Substitutions in an antibody against transcription elongation factor 1 homolog

The target was transcription elongation factor 1 homolog: MGKRKSRAKPVKRMEQKVPTTFDCPFCNHEKAVDCKIDKDTSIGSIRCRVCNESYQMITNYLSEPIDVYSEWIDQCEAANQ

The starting antibody had these heavy-chain and light-chain variable domains: VH: QVQLQESGPGLVKPSETLSLTCTVSGFSIIGTTWHWVRQAPGKGLEWLGVIHQSGSTMYNTPFTSRLTISVDTSKNQFSLKLSSVTAADTAVYYCARLEHFYFDHWGQGTLVTVSS VL: EIVLTQSPDFQSVTPKEKVTITCRASQSVGDKLHWYQQKPDQSPKLLIKHVSESVSGIPSRFSGSGSGTDFTLTINSLEAEDAATYYCQQFDSNPPTFGQGTKLEIK

Computed backbone of the complex, before any changes:
């Protein structure tokens, strides 16, 4: 029984996970940093599981974990000048 | 050793603006959030608002029209202005640091009296 | 906003007794419930964090328990220096709120 596979299928949009884990800028361990944005308090926090360095900021409804991480990275670079 | 110290006038006339500064020492203001809490004489604690070193703020709903919190990272300070005060604004004002959703360090508090 | 209701409002206590103070939340606050001690003319001092976690420098006679909406602070052998007002605090949602306070006096 032969069949054709020439029909184009609708492109299925795959659900993507927004990353919440990152590399630590202090101890450089891979995927050691967890970020949580708390929607009910508007507090975004990030902490390294290895060295316990952390950062906290106020977030809004558009904030994503990468935004908190990027702010922390910028702050670490400013402190090391 | 983290220390927070409120400063500013202890007496403010009705309808004017209450202005306070919190000076942080032994710890950088960078990296966490900074809060104002007040306590009317003989009463409980009331959260006013929060600031982050970026200038981002959130205010408790009753104060959104009258409250401004600001930060000066070069002086390691943050400040509060509450406009159009009445006798109901007489209180001890505290600055505080937030850790994991609790306040781990508090200033000594400063009494501000609103009176003619 | 989450209302925290403490009981009792006031209690006269004898040294060495066990004292319990309750805090009831208007909705579940998970583990974001904390306790403070405030002595006259002083700022609040953190006693217990996250329901039951100890705080460095706080005597072991202070303990916390509970879950959901019902929480308890216990002082297992009251000392005279424990005369103070005690507050519970939540920050499971905005705004952070405090209980109305429980004042302990020594008999």
């Amino acid at each position: 029984m032969g069949k054709r596979k020439s029909r184009a299928k609708p492109v299925k949009r795959m659900e993507q996970k927004v990353p919440t884990t990152f590399d630590c800028p202090f101890c450089n361990h891979e995927k050691a940093v967890d970020c949580k944005i708390d929607k009910d308090t508007s507090i975004g926090s990030i902490r390294c599981r290895v060295c316990n360095e952390s950062y906290q900021m106020i977030t809004n409804y558009l904030s994503e974990p990468i935004d908190v991480y990027s702010e922390w990275i910028d702050q670490c670079e400013a402190a090391n000048q | 050793q983290v220390q927070l110290q409120e400063s500013g006038p202890g007496l403010v006339k009705p309808s004017e603006t209450l202005s306070l500064t919190c000076t942080v020492s032994g710890f950088s203001i960078i990296g966490t959030t900074w809060h104002w809490v007040r306590q009317a004489p003989g009463k409980g604690l009331e959260w006013l608002g929060v600031i982050h070193q970026s200038g981002s703020t959130m205010y408790n709903t009753p104060f959104t029209s009258r409250l401004t919190i600001s930060v000066d990272t070069s002086k390691n300070q943050f400040s509060l202005k509450l406009s159009s005060v009445t006798a109901a604004d007489t209180a001890v004002y505290y600055c505080a640091r937030l850790e994991h959703f609790y306040f781990d360090h508090w200033g000594q508090g400063t009494l501000v009296t609103v009176s003619s | 906003e989450i209302v925290l209701t403490q009981s009792p409002d006031f209690q006269s206590v004898t040294p060495k007794e066990k004292v319990t103070i309750t805090c009831r939340a208007s909705q579940s606050v998970g583990d974001k419930l904390h306790w403070y001690q405030q002595k006259p003319d002083q700022s609040p001092k953190l006693l217990i964090k996250h329901v039951s976690e100890s705080v460095s420098g706080i005597p072991s006679r202070f303990s916390g328990s509970g879950s959901g909406t019902d929480f308890t602070l216990t002082i297992n052998s009251l000392e005279a220096e424990d005369a103070a007002t005690y507050y519970c605090q939540q920050f499971d949602s905005n705004p952070p709120t405090f209980g109305q306070g429980t004042k302990l006096e020594i008999k």

Every structure and effect described here was predicted by computer, and none was measured.

The first variant changed light-chain aspartate 92 to lysine, numbering sequentially along each chain. The aspartate had only brushed the target's Asp38, Asp40 and Thr41. The modelled interaction got stronger, and this became the parent sequence, the basis for further substitutions. Lys92 formed a salt bridge with target Asp40, although light-chain Phe91 lost its packing against target Ile43. A positive charge probably suited this acidic patch better than a negative one.

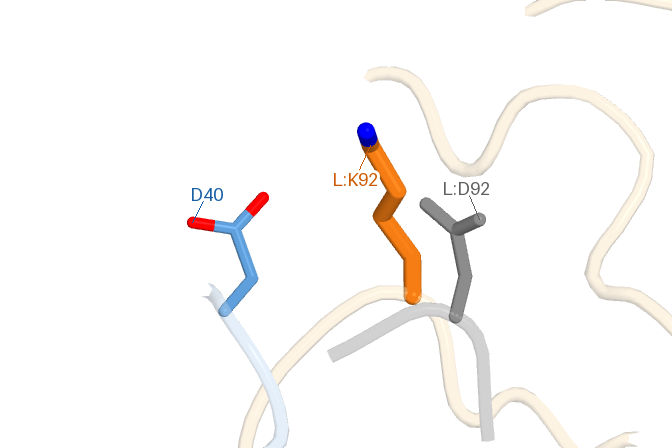
Light-chain aspartate 92 to lysine, with the old side chain in gray, the new one in orange and target Asp40 in blue. Dashes in these pictures mark polar contacts in a single prediction; the discussion ignores those that don't recur across predictions.

Next came heavy-chain phenylalanine 101 to tyrosine, which added a hydroxyl to a ring resting against target Asp38, Thr41 and Ile43. The modelled interaction hardly changed, and the parent sequence stayed. Tyr101 hydrogen-bonded to Asp38 but no longer packed against Ile43, while light-chain Lys32 and Lys92 lost their salt bridges to target Asp38 and Asp40. Gains and losses may have cancelled.

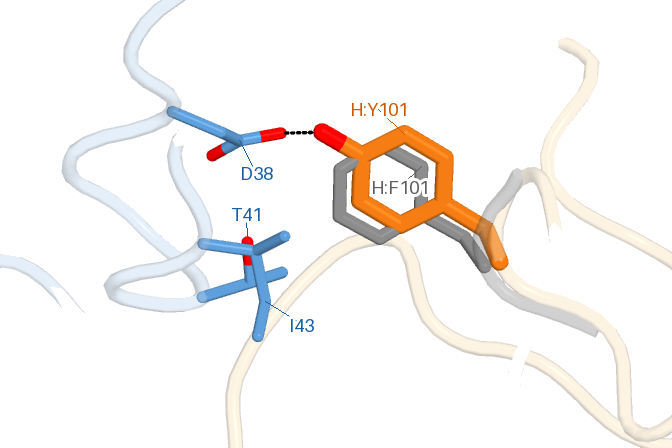
Heavy-chain phenylalanine 101 to tyrosine, beside target Asp38, Thr41 and Ile43.

Heavy-chain threonine 33 to leucine replaced a residue that hydrogen-bonded to target Gln56 and lay against both it and Met57. The result was a stronger modelled interaction, and the leucine was carried forward. Leu33 gave up the hydrogen bonding, kept the packing and reached target Ile43, which light-chain Phe91 also regained. Heavy-chain Leu98 left Ile43 and took over from heavy-chain Glu99 in making a backbone hydrogen bond to Gln56, while heavy-chain Val50 eased away from target Ile58. Better hydrophobic packing around Ile43 plausibly outweighed the losses.

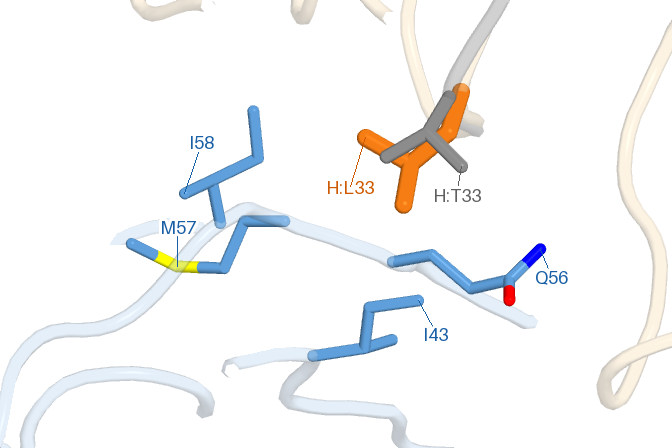
Heavy-chain threonine 33 to leucine, with target Ile43, Gln56, Met57 and Ile58.

Another variant took heavy-chain methionine 58 to leucine, where the methionine lay against target Ser42 and Ile58. The modelled interaction held level, so methionine remained. Leucine kept only the Ile58 contact, suggesting that touching Ser42 mattered little.

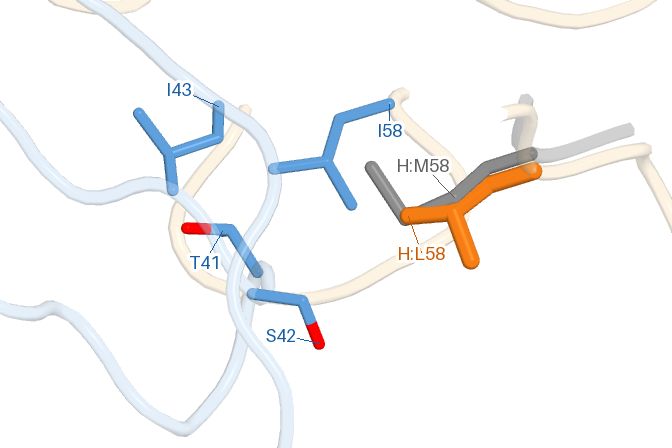
Heavy-chain methionine 58 to leucine, near target Thr41, Ser42, Ile43 and Ile58.

Heavy-chain methionine 58 to asparagine put a shorter, polar side chain at that same contact with target Ser42 and Ile58. This left the modelled interaction much as it was and was not adopted. Asn58 only grazed target Thr41, Ser42 and Ile58, so even the packing on Ile58 seemed dispensable from this position.

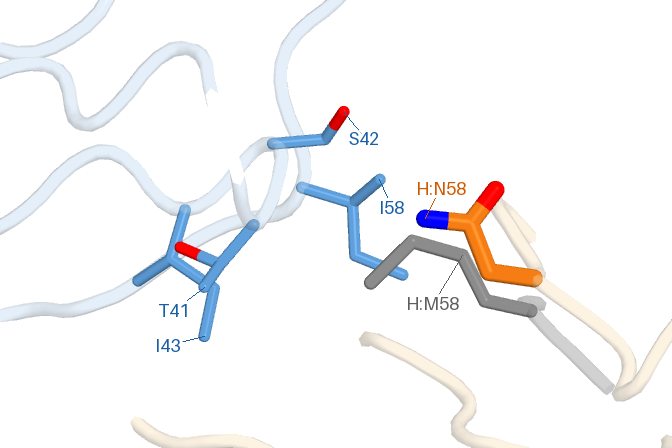
Heavy-chain methionine 58 to asparagine, near target Thr41, Ser42, Ile43 and Ile58.

Heavy-chain leucine 33 to glycine removed the side chain that met target Ile43, Gln56 and Met57. The modelled interaction got far weaker, and the parent sequence kept its leucine. No reliable arrangement of the complex emerged, so there were no new contacts to interpret. Lost packing, perhaps with a floppier loop, would fit the preference for leucine over both threonine and glycine.

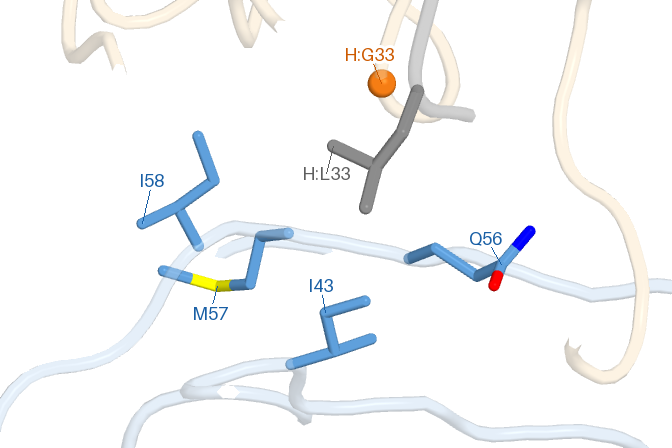
Heavy-chain leucine 33 to glycine, laid onto the parent sequence's pose, with target Ile43, Gln56, Met57 and Ile58.

Next door, heavy-chain threonine 32 to tyrosine replaced a hydrogen-bonding partner of target Gln56. The modelled interaction strengthened, and Tyr32 joined the parent sequence. Yet the tyrosine only skimmed target Ser54 and Gln56, and light-chain Asn94 lost its backbone hydrogen bond with target Asp40. The contacts did not explain the gain.

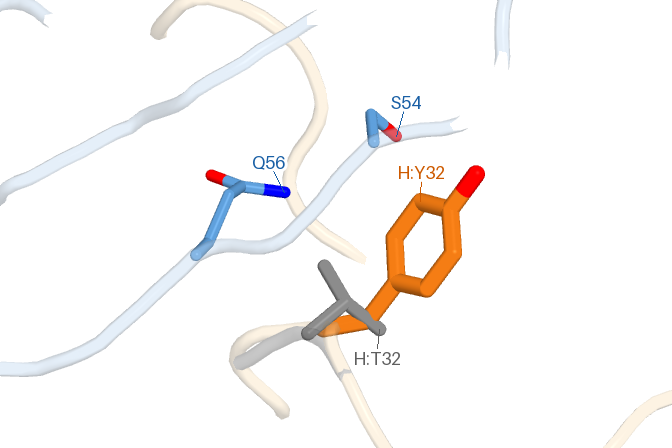
Heavy-chain threonine 32 to tyrosine, beside target Ser54 and Gln56.

Heavy-chain methionine 58 to leucine then returned on this new background, where methionine packed only against target Ile58. There was no appreciable change in the modelled interaction, and the substitution was set aside. Leucine kept that contact, and light-chain Asn94 recovered its backbone bond with target Asp40. The position again appeared tolerant.

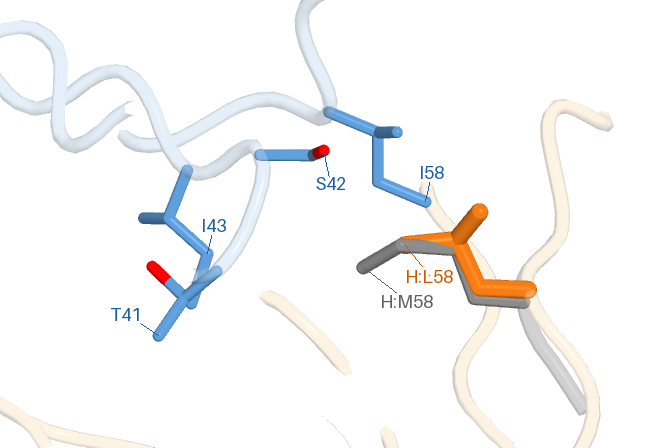
Heavy-chain methionine 58 to leucine, with target Thr41, Ser42, Ile43 and Ile58.

Heavy-chain leucine 98 to isoleucine altered a residue that made a backbone hydrogen bond to target Gln56. With this isomer the modelled interaction got weaker, so leucine stayed. Ile98 lost the bond and scarcely reached Gln56, although light-chain Asn94 regained its bond with target Asp40. Isoleucine branches closer to the backbone, which may have disturbed the loop's position.

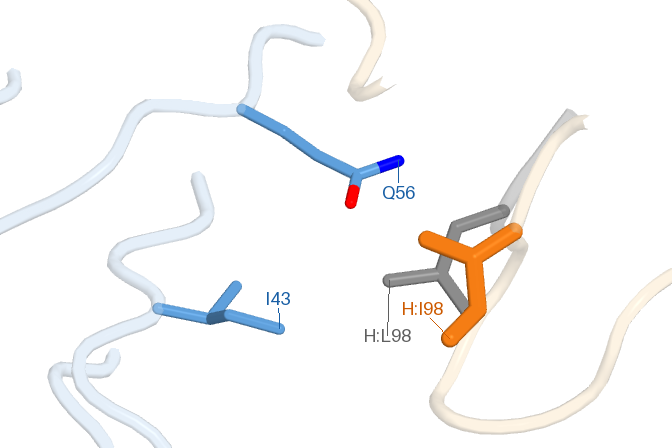
Heavy-chain leucine 98 to isoleucine, beside target Ile43 and Gln56.

Heavy-chain threonine 57 to tryptophan introduced a large ring where there had been only a glancing contact with target Ile58. The modelled interaction was about as strong as before, and threonine was retained. Tryptophan touched Ile58 just as lightly, though heavy-chain His52 gained packing against target Tyr55. This position probably lay too near the edge for size to matter.

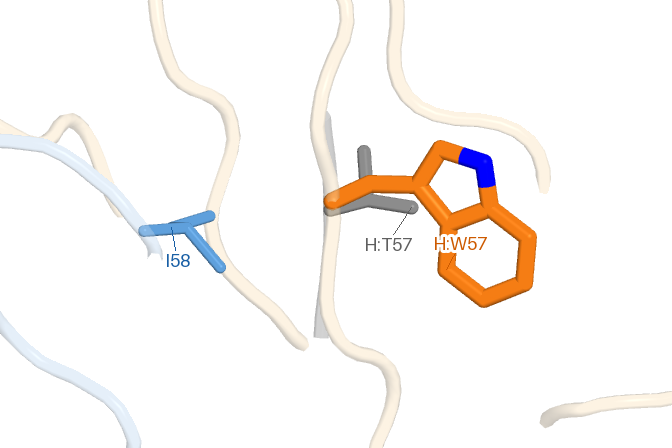
Heavy-chain threonine 57 to tryptophan, near target Ile58.

Heavy-chain valine 50 to phenylalanine also enlarged a residue that only brushed target Ile58. Here the modelled interaction became much weaker, and the variant was dropped. Phe50 did pack against Ile58, and heavy-chain His100 gained a backbone hydrogen bond to target Gln56. However, heavy-chain Leu33 lost its packing on target Gln56 and Met57, as did heavy-chain Met58 on Ile58. The ring seemed to win its own contact by crowding out its neighbours.

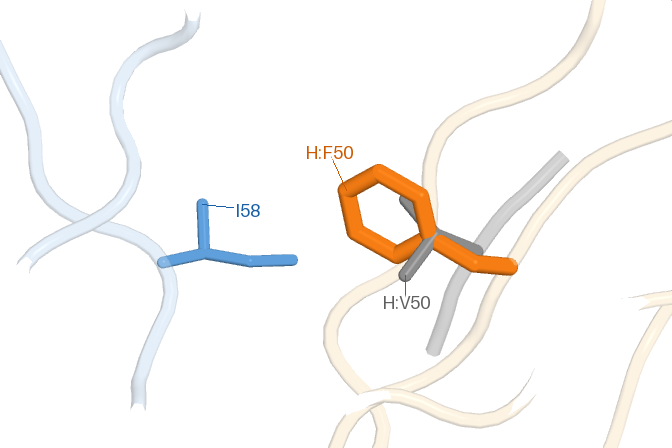
Heavy-chain valine 50 to phenylalanine, near target Ile58.

Heavy-chain glutamate 99 to arginine reversed the charge of a residue salt-bridged to target Arg47. The modelled interaction weakened, leaving the parent sequence unchanged. Arg99 made only faint contact with target Asn52 and Gln56, and heavy-chain His52 and Leu98 lost their hydrogen bonds to Gln56, though light-chain Asn94 recovered its bond with target Asp40. Losing the charge pair likely cost both its own attraction and the fit nearby.

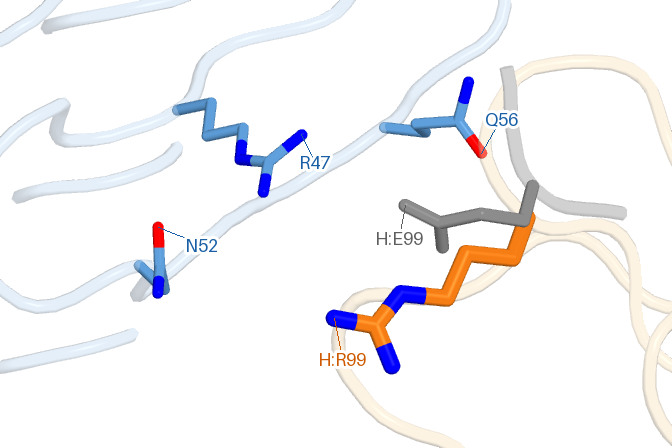
Heavy-chain glutamate 99 to arginine, with target Arg47, Asn52 and Gln56.

Light-chain asparagine 94 to leucine replaced a residue that sat against target Thr41 and hydrogen-bonded to its backbone. Little happened to the modelled interaction, and asparagine stayed. Leucine kept the packing without the bond, suggesting that the bond contributed little overall.

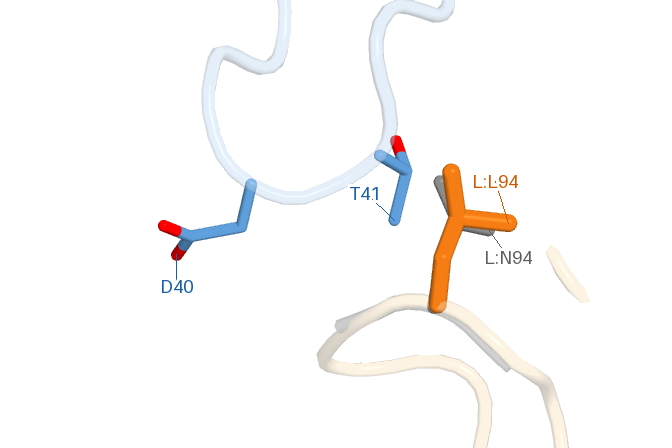
Light-chain asparagine 94 to leucine, beside target Asp40 and Thr41.

Heavy-chain isoleucine 30 to threonine placed a hydroxyl where isoleucine had leaned on target Gln75, in a helix. The modelled interaction remained steady, and isoleucine was kept. Thr30 hydrogen-bonded to Gln75, and heavy-chain Gln53 switched its hydrogen bond from target Tyr55 to Gln75. Polar and nonpolar contacts apparently served about equally here.

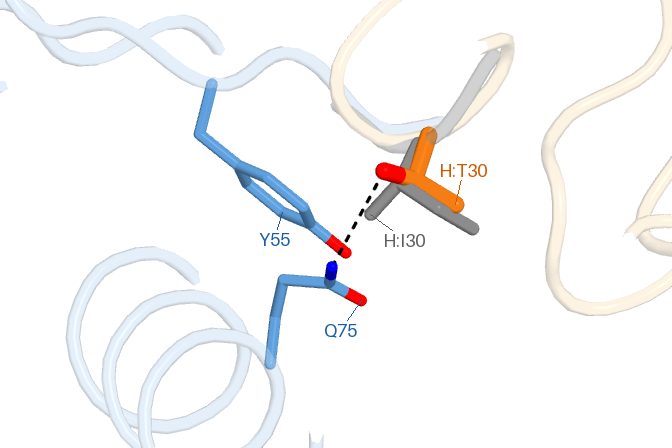
Heavy-chain isoleucine 30 to threonine, with target Tyr55 and Gln75.

Heavy-chain leucine 98 to threonine put a smaller, polar residue at the site of the backbone hydrogen bond to target Gln56. A weaker modelled interaction followed, and leucine was retained. Thr98 lost the bond and only grazed Gln56, while heavy-chain Glu99 gained a hydrogen bond to target Ser54. Threonine and isoleucine both branch next to the backbone, so shape seemed a likelier shared cause than polarity.

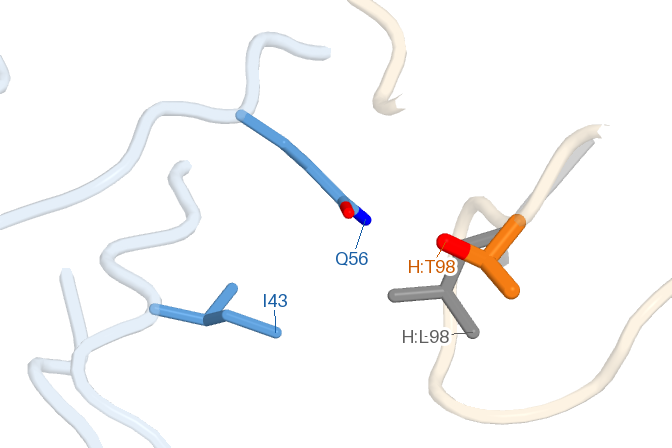
Heavy-chain leucine 98 to threonine, beside target Ile43 and Gln56.

The best design overall combined light-chain Lys92 with heavy-chain Tyr32 and Leu33. Its modelled interaction was far stronger than that of the starting antibody, and its interface was predicted with moderate confidence.

Its sequence was: VH: QVQLQESGPGLVKPSETLSLTCTVSGFSIIGYLWHWVRQAPGKGLEWLGVIHQSGSTMYNTPFTSRLTISVDTSKNQFSLKLSSVTAADTAVYYCARLEHFYFDHWGQGTLVTVSS VL: EIVLTQSPDFQSVTPKEKVTITCRASQSVGDKLHWYQQKPDQSPKLLIKHVSESVSGIPSRFSGSGSGTDFTLTINSLEAEDAATYYCQQFKSNPPTFGQGTKLEIK

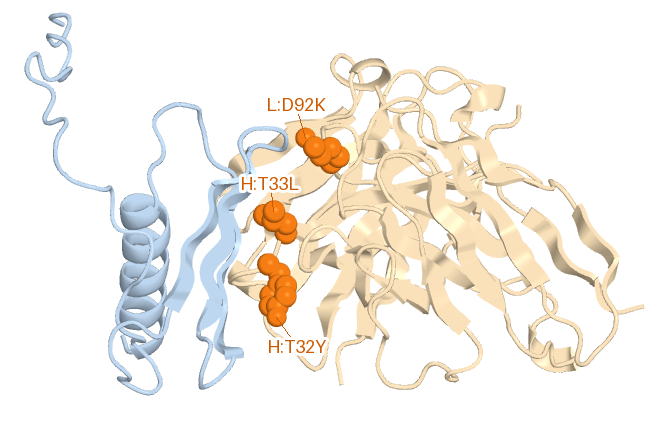
The whole final complex, with the target in pale blue, the antibody in pale orange and side chains that differ from the start as orange spheres.

Taken together, the predictions favored a close fit against the target strands bearing Ile43, Gln56, Met57 and Ile58. That meant leucine at heavy-chain 33 for hydrophobic packing and leucine at heavy-chain 98, which preserved the backbone bond to Gln56. Tyrosine was preferred at heavy-chain 32, for reasons that remained unclear. They also favored complementary charges, with light-chain Lys92 facing target Asp40 and heavy-chain Glu99 facing target Arg47. Heavy-chain 30, 57, 58 and 101 and light-chain 94 tolerated the substitutions tried. The choices they disfavored were all in the heavy chain: glycine at 33, a bulky ring at 50, branching next to the backbone at 98 and a positive charge at 99.